A tyrosine, set in a beta strand between a valine and a glutamine, marks the site examined here on a bacterial GIY-YIG nuclease family protein. The binder is a 115-residue nanobody, numbered sequentially rather than by an antibody scheme. All structures and outcomes described are computed, and none has been measured.

Target sequence: MAVKRKTWLVYIVQCEDGTLYTGITNRLEHRLAMHNLGKGARYTQSRRPVTLVYQQNARNKSFAAKKEARIKSLSRQEKLTLIRKTSLNREPG

Starting nanobody: QVQLQESGGGLVQAGGSLRLSCAASGSISDSYTVTWYRQAPGKQREWVATMFGNGSTTYASSVEGRFTLSRDNAKNTVYLQMNSLKPEDTAVYYCNLFSEDRTYWGQGTQVTVSS

Modelled complex:
Amino acid sequence: MAVKRKTWLVYIVQCEDGTLYTGITNRLEHRLAMHNLGKGARYTQSRRPVTLVYQQNARNKSFAAKKEARIKSLSRQEKLTLIRKTSLNREPG
Amino acid sequence: QVQLQESGGGLVQAGGSLRLSCAASGSISDSYTVTWYRQAPGKQREWVATMFGNGSTTYASSVEGRFTLSRDNAKNTVYLQMNSLKPEDTAVYYCNLFSEDRTYWGQGTQVTVSS
Repeated sequence: MAVKRKTWLVYIVQCEDGTLYTGITNRLEHRLAMHNLGKGARYTQSRRPVTLVYQQNARNKSFAAKKEARIKSLSRQEKLTLIRKTSLNREPG
Repeated sequence: QVQLQESGGGLVQAGGSLRLSCAASGSISDSYTVTWYRQAPGKQREWVATMFGNGSTTYASSVEGRFTLSRDNAKNTVYLQMNSLKPEDTAVYYCNLFSEDRTYWGQGTQVTVSS
């Protein structure tokens, strides 16, 4: 009955070497599979497996890209704080 | 300092149910993310489902509607309820826990679904 909604989101994965990689997608399952098949991004290809540690919905691709840029500008510690804090209460909206 | 223990695997007939547990012990924050993965022999590890610290969940399309995550915060345990099991769900199931700046892996629990 329900139409599957393809919601844009920003996500962070932790790579095998402990580093964090940020991306956007409207097909999270597919994107994660591509990363772990070595077909996702050059950065993650040699750092597999990757594990999902953060996601945040966005209204559309443009908002997802803005969120991605903000997250990529953060230090590692700021990203870790984001992962910890955003899990508490807020949905994009 | 965190130890993970998966449990609840076993042999079940197609159409049956199992509940997997991923229990964390040791010093752990109250905001953690748990992800289930599975790996069948000869296949690549496959993402199954994630529960984030705020309780929100996301599922692989192959299990959506059949698998449900839940959490018991008092026990630091995340459950994966697996209903309507199919032979293609046969795999070793691993939990991964992300807390603060580290991830931890369990050793896996075997799920075998017979037709």

The site combines target strand residues Q14 and T51 to Q55 with helical patches around E29 and L80, the latter leading into a loop at K85. The starting nanobody meets it with both its CDR loops and its framework. Substitutions always refer to the binder, and each step is compared with the current lead, initially the starting design.

Introducing T33F in CDR1 and F52R in CDR2 sharply lowers predicted affinity. In the lead, binder T33 grazes target L52 and V53, while binder F52 rests along target L52 to Q55. The variant has no reliable pose. A charged side chain plausibly suits this largely nonpolar stretch poorly, although added bulk at position 33 could also contribute.

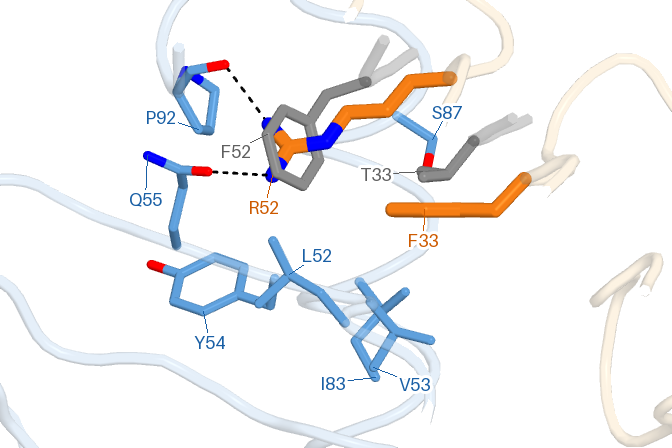
F52R and T33F near target L52, V53, Y54 and Q55, with old side chains gray, new ones orange and target residues blue. Dashes in these pictures mark polar contacts in a single prediction; the text goes by what most predictions agree on, which may be fewer bonds.

After T50Y in CDR2 and T103Y in CDR3, the binder shows a large predicted loss in affinity. The original threonines lie against target L52 and hydrogen-bond to target Q14, respectively. With tyrosines the complex cannot be placed confidently, perhaps because one or both rings need more room than is available.

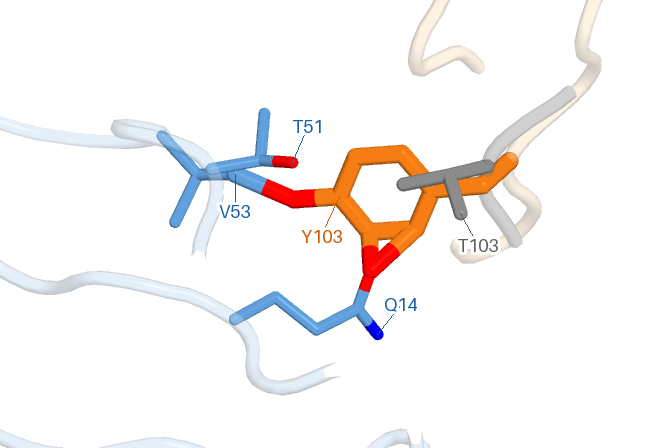
T103Y near target Q14, T51 and V53.

The CDR2 pair G53A and T58S makes the binder bind much better in the model. Glycine 53 only brushes target S87, whereas alanine sets its methyl group against target R84. Threonine 58 has glancing contacts, whereas serine hydrogen-bonds to target Q55. Binder W47 also reaches target L52 and binder D101 gains a backbone hydrogen bond to target Q14, although binder Y37 loses its bond to the target V50 backbone. Either small adjustment may improve the fit, and both are carried into the new lead.

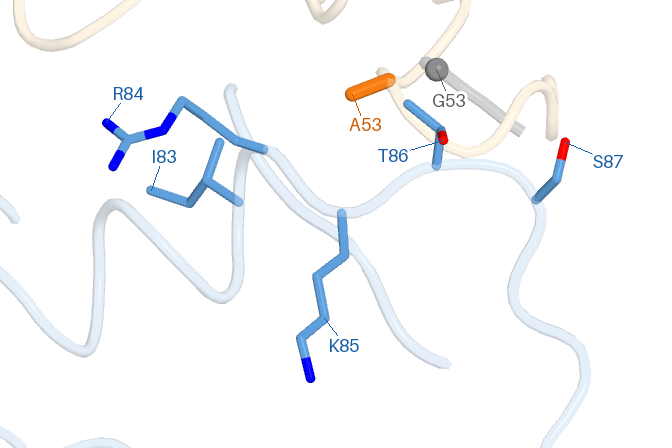
G53A near target I83, R84, K85, T86 and S87.

The model indicates that D101S with T103F, both in CDR3, greatly weakens the interface. Binder D101 contacts target L80 besides its backbone bond to target Q14, and binder T103 lightly touches target Q14 and T51. No dependable pose emerges. As with tyrosine, a ring at position 103 may fit badly, but the shorter residue 101 is also a candidate.

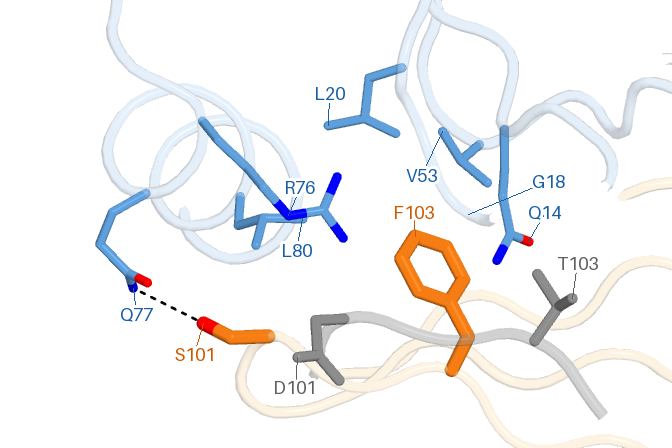
D101S and T103F near target Q14, L20, V53, R76 and L80.

The predicted effect of T35V in CDR1 with S58H is to weaken binding severely. Binder T35 skims target L52, and valine removes its hydroxyl, while histidine replaces the serine bonded to target Q55. The pose is uncertain, so the new contacts are unknown.

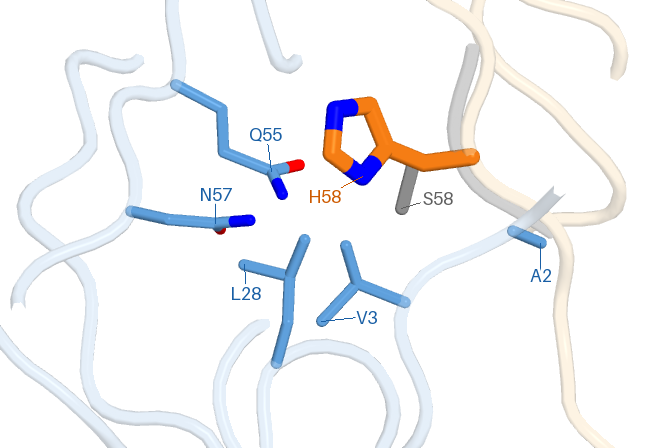
S58H, overlaid on the earlier design's pose, near target L28, Q55 and N57.

Introducing N54R in CDR2 and F98L in CDR3 markedly lowers computed affinity. Binder N54 pairs its backbone with that of target K85 and touches target T86, while binder F98 covers target Q14, V53 and I83. The variant lacks a credible pose. Leucine offers less surface than phenylalanine, and arginine brings positive charge toward an already basic segment, so either could be responsible.

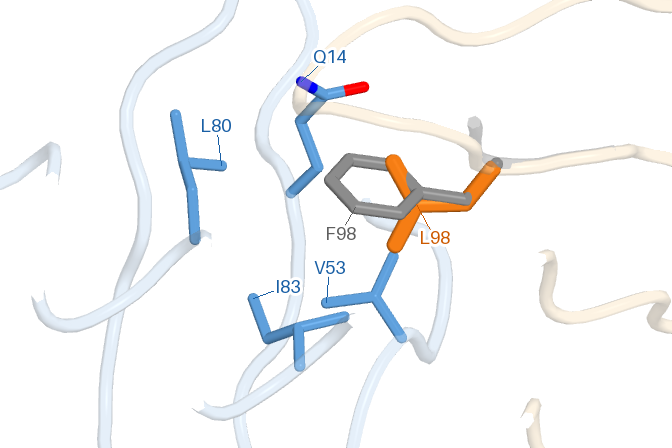
F98L, overlaid on the earlier design's pose, near target Q14, V53, L80 and I83.

After T35I and the CDR3 substitution N96Y, predicted affinity falls far below that of the current lead. The original residues sit beside target L52 and T51, respectively. Both replacements are larger, and the model settles on no pose, which may reflect crowding against the strand.

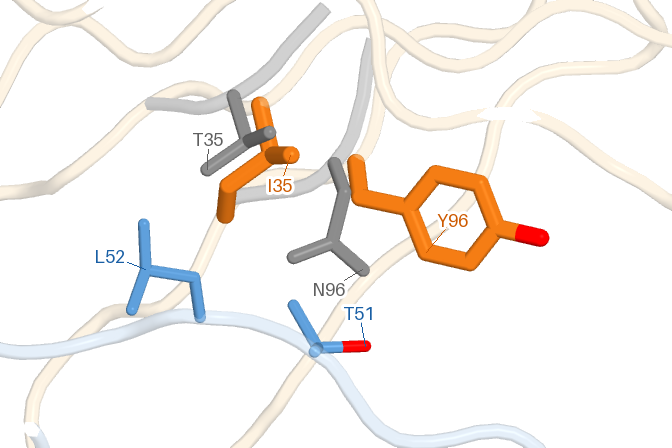
T35I and N96Y near target T51 and L52.

S58I together with R102G in CDR3 makes the binder bind much worse, by prediction. Isoleucine contacts target L52 but cannot supply the serine's hydrogen bond to target Q55. Glycine gives up a marginal contact with target Q14 and may loosen the loop. Binder W47, A53 and A60 lose contacts with target L52, R84 and E29, respectively, suggesting an overall shift that gains elsewhere do not offset.

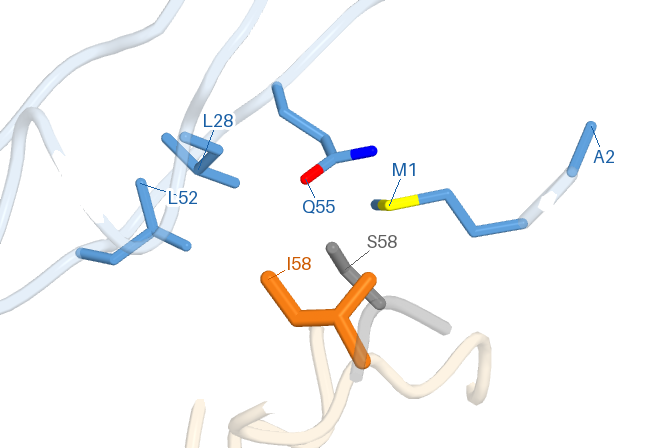
S58I near target L28, L52 and Q55.

According to the model, S58R with D101M weakens the interface. Arginine retains a hydrogen bond to target Q55 and reaches target L28. Methionine keeps the interactions with target Q14 and L80 and adds target L20 and R76. Binder E100 gains a salt bridge to target R84, while binder S31 stops leaning on that residue. These mostly richer contacts do not explain the decline.

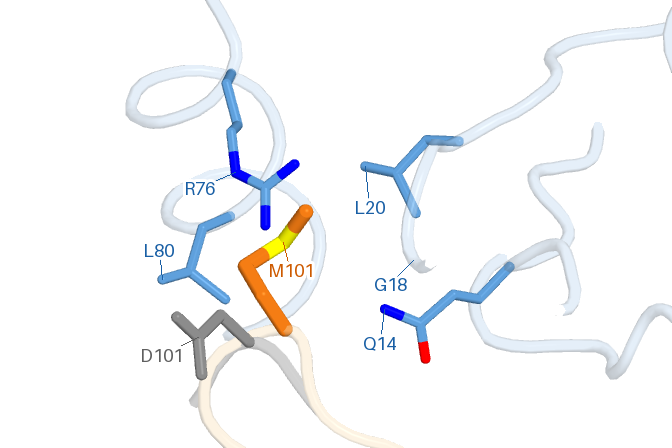
D101M near target Q14, L20, R76 and L80.

What F52V and R102F do to predicted binding is weaken it substantially. Valine still touches target Y54 and Q55 but no longer reaches target L52 and V53, and phenylalanine 102 finds no stable partner. Binder W47 and W105 also lose contacts with the strand. A new salt bridge from binder D101 to target R76 and a hydrogen bond from binder T33 to the target V53 backbone apparently cannot replace this packing.

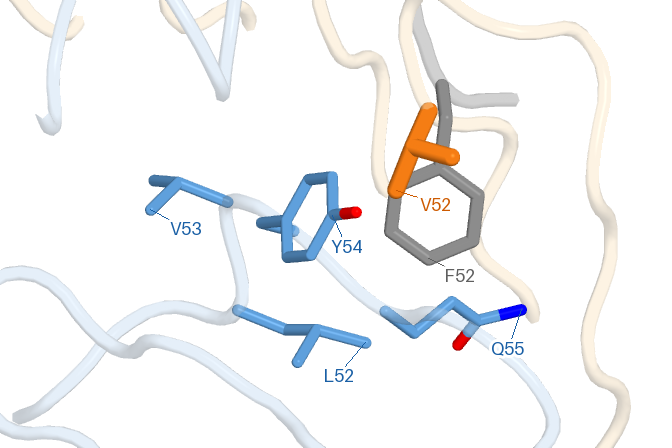
F52V near target L52, V53, Y54 and Q55.

Introducing F52V with F98S reduces modelled affinity by a wide margin. The pair removes both phenylalanine rings that flank target V53, and no convincing pose remains. The likely cause is lost nonpolar coverage of the strand.

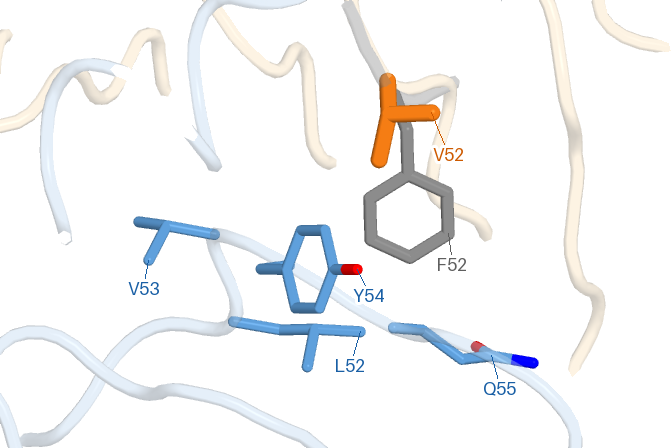
F52V, overlaid on the earlier design's pose, near target L52, V53, Y54 and Q55.

After Y59M in CDR2 and F98I, a large loss in affinity is predicted. Position 59 has no lasting target contact in either form. Isoleucine 98 keeps target Q14 and V53 but trades target I83 for T51, and binder T50, D101 and W105 each lose an interaction. The phenylalanine may be needed to span from strand to helix, though an indirect effect of Y59M is not excluded.

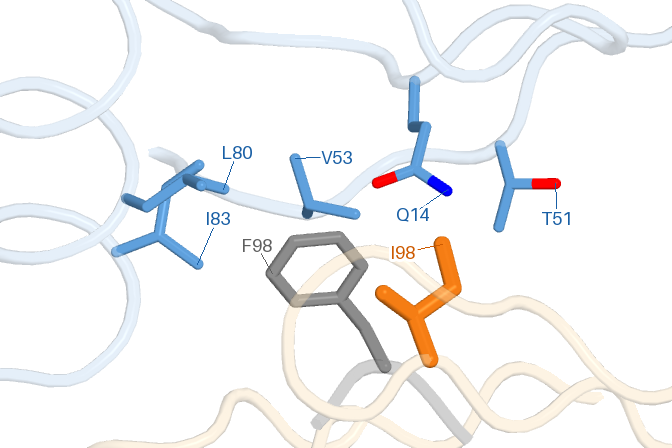
F98I near target Q14, T51, V53, L80 and I83.

The CDR1 substitutions Y32L, T33V and V34L make the binder bind better in the prediction. Threonine 33 only grazes target L52 and V53, whereas the similarly sized, fully nonpolar valine nestles against V53. Positions 32 and 34 make no steady target contact before or after. The valine offers the most direct explanation, but its effect is not isolated, and all three enter the lead.

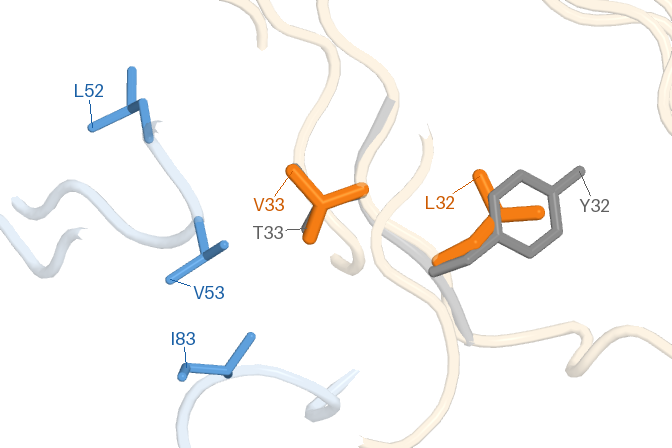
T33V and Y32L near target L52, V53 and I83.

The model finds that D30R in CDR1 with S99Y in CDR3 strengthens the interface. Neither original residue holds a target contact. Arginine 30 just brushes target T86, tyrosine 99 makes no persistent contact, and binder T103 gains a backbone hydrogen bond to target Q14. Direct contacts explain little here, and a change in loop shape is possible. Both substitutions are retained.

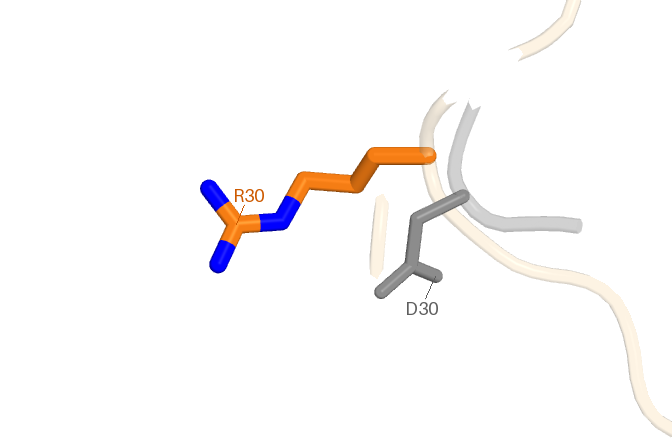
D30R, with no target residue close enough to be drawn.

The computed effect of A53Y and N54Y is to weaken binding considerably. Tyrosine 53 extends the alanine's contact with target R84 to K85 and T86. Tyrosine 54, however, keeps only target L88, losing the asparagine's backbone bond to target K85 and its contacts with target T86 and S87. Binder S31 and E100 also lose hydrogen bonds to target R84. Despite new polar contacts from binder D101 and T103, the rings appear to disturb the fit along this segment.

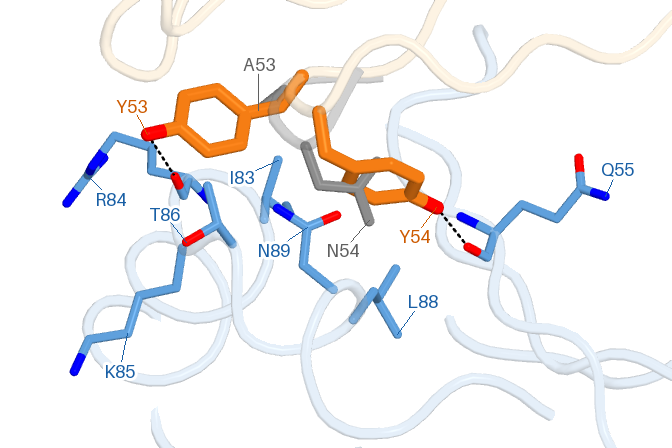
N54Y and A53Y near target R84, K85, T86 and L88.

Introducing N96R and F98V lowers predicted affinity steeply. Arginine keeps the contact with target T51, adds a hydrogen bond to it and forms a salt bridge with target E16. Valine touches target T51 and V53 but abandons target Q14, L80 and I83, and binder Y37 loses its hold on the strand. The polar gains seem insufficient to offset the lost packing.

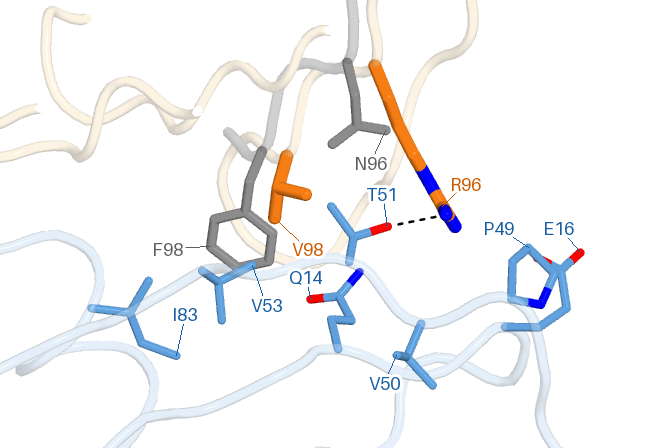
F98V and N96R near target Q14, E16, T51, V53 and I83.

After R30Y, T50H and F98L, the binder is expected to fall far short of the current lead in affinity. Binder R30 is peripheral, but T50 lies against target L52 and F98 bridges target V53 to L80 and I83. The variant cannot be positioned with confidence. This agrees with earlier losses on enlarging residue 50 or replacing F98, without separating the causes.

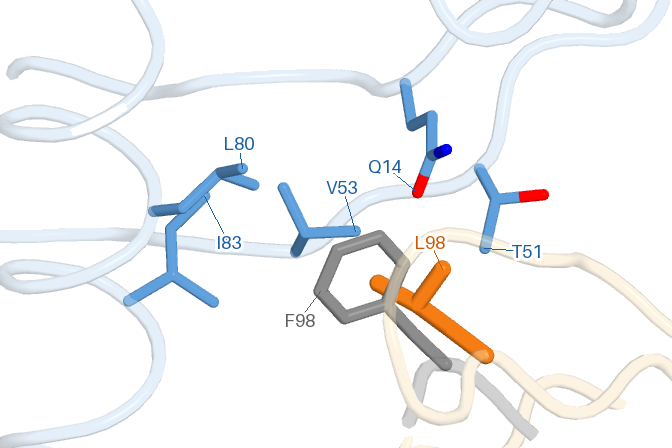
F98L near target Q14, T51, V53, L80 and I83.

The best design overall is the lead from step 14, carrying D30R, Y32L, T33V, V34L, G53A, T58S and S99Y. Its modelled interface is confident, and its predicted binding is far better than that of the start.

Final nanobody: QVQLQESGGGLVQAGGSLRLSCAASGSISRSLVLTWYRQAPGKQREWVATMFANGSTSYASSVEGRFTLSRDNAKNTVYLQMNSLKPEDTAVYYCNLFYEDRTYWGQGTQVTVSS

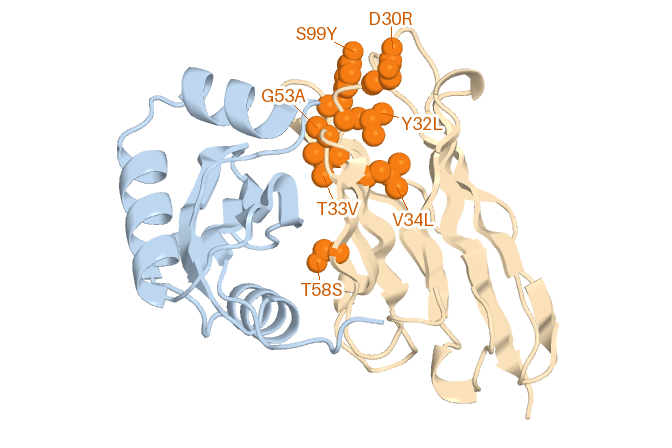
The whole final complex, with the target pale blue, the binder pale orange and side chains that differ from the start as orange spheres.

The predictions favor close nonpolar coverage of the target strand from T51 to Q55. Binder F52 lies along it and binder F98 links it to target L80 and I83, and every variant replacing either ring fares much worse. Compact residues suit the nearby binder positions: valine at 33, threonine at 35, 50 and 103, and asparagine at 96. At the edges, the favored arrangement has binder S58 bonded to target Q55, binder A53 against target R84, and binder N54 paired with the target K85 backbone. Framework residues persist throughout, with binder Y37 and W105 on target T51, and binder W47 and S61 at target E29.

Because substitutions are always combined, these preferences remain inferences. The predictions argue against smaller or charged replacements for the phenylalanines, against bulky residues at the compact positions, and against accepting new salt bridges at the cost of packing on the strand.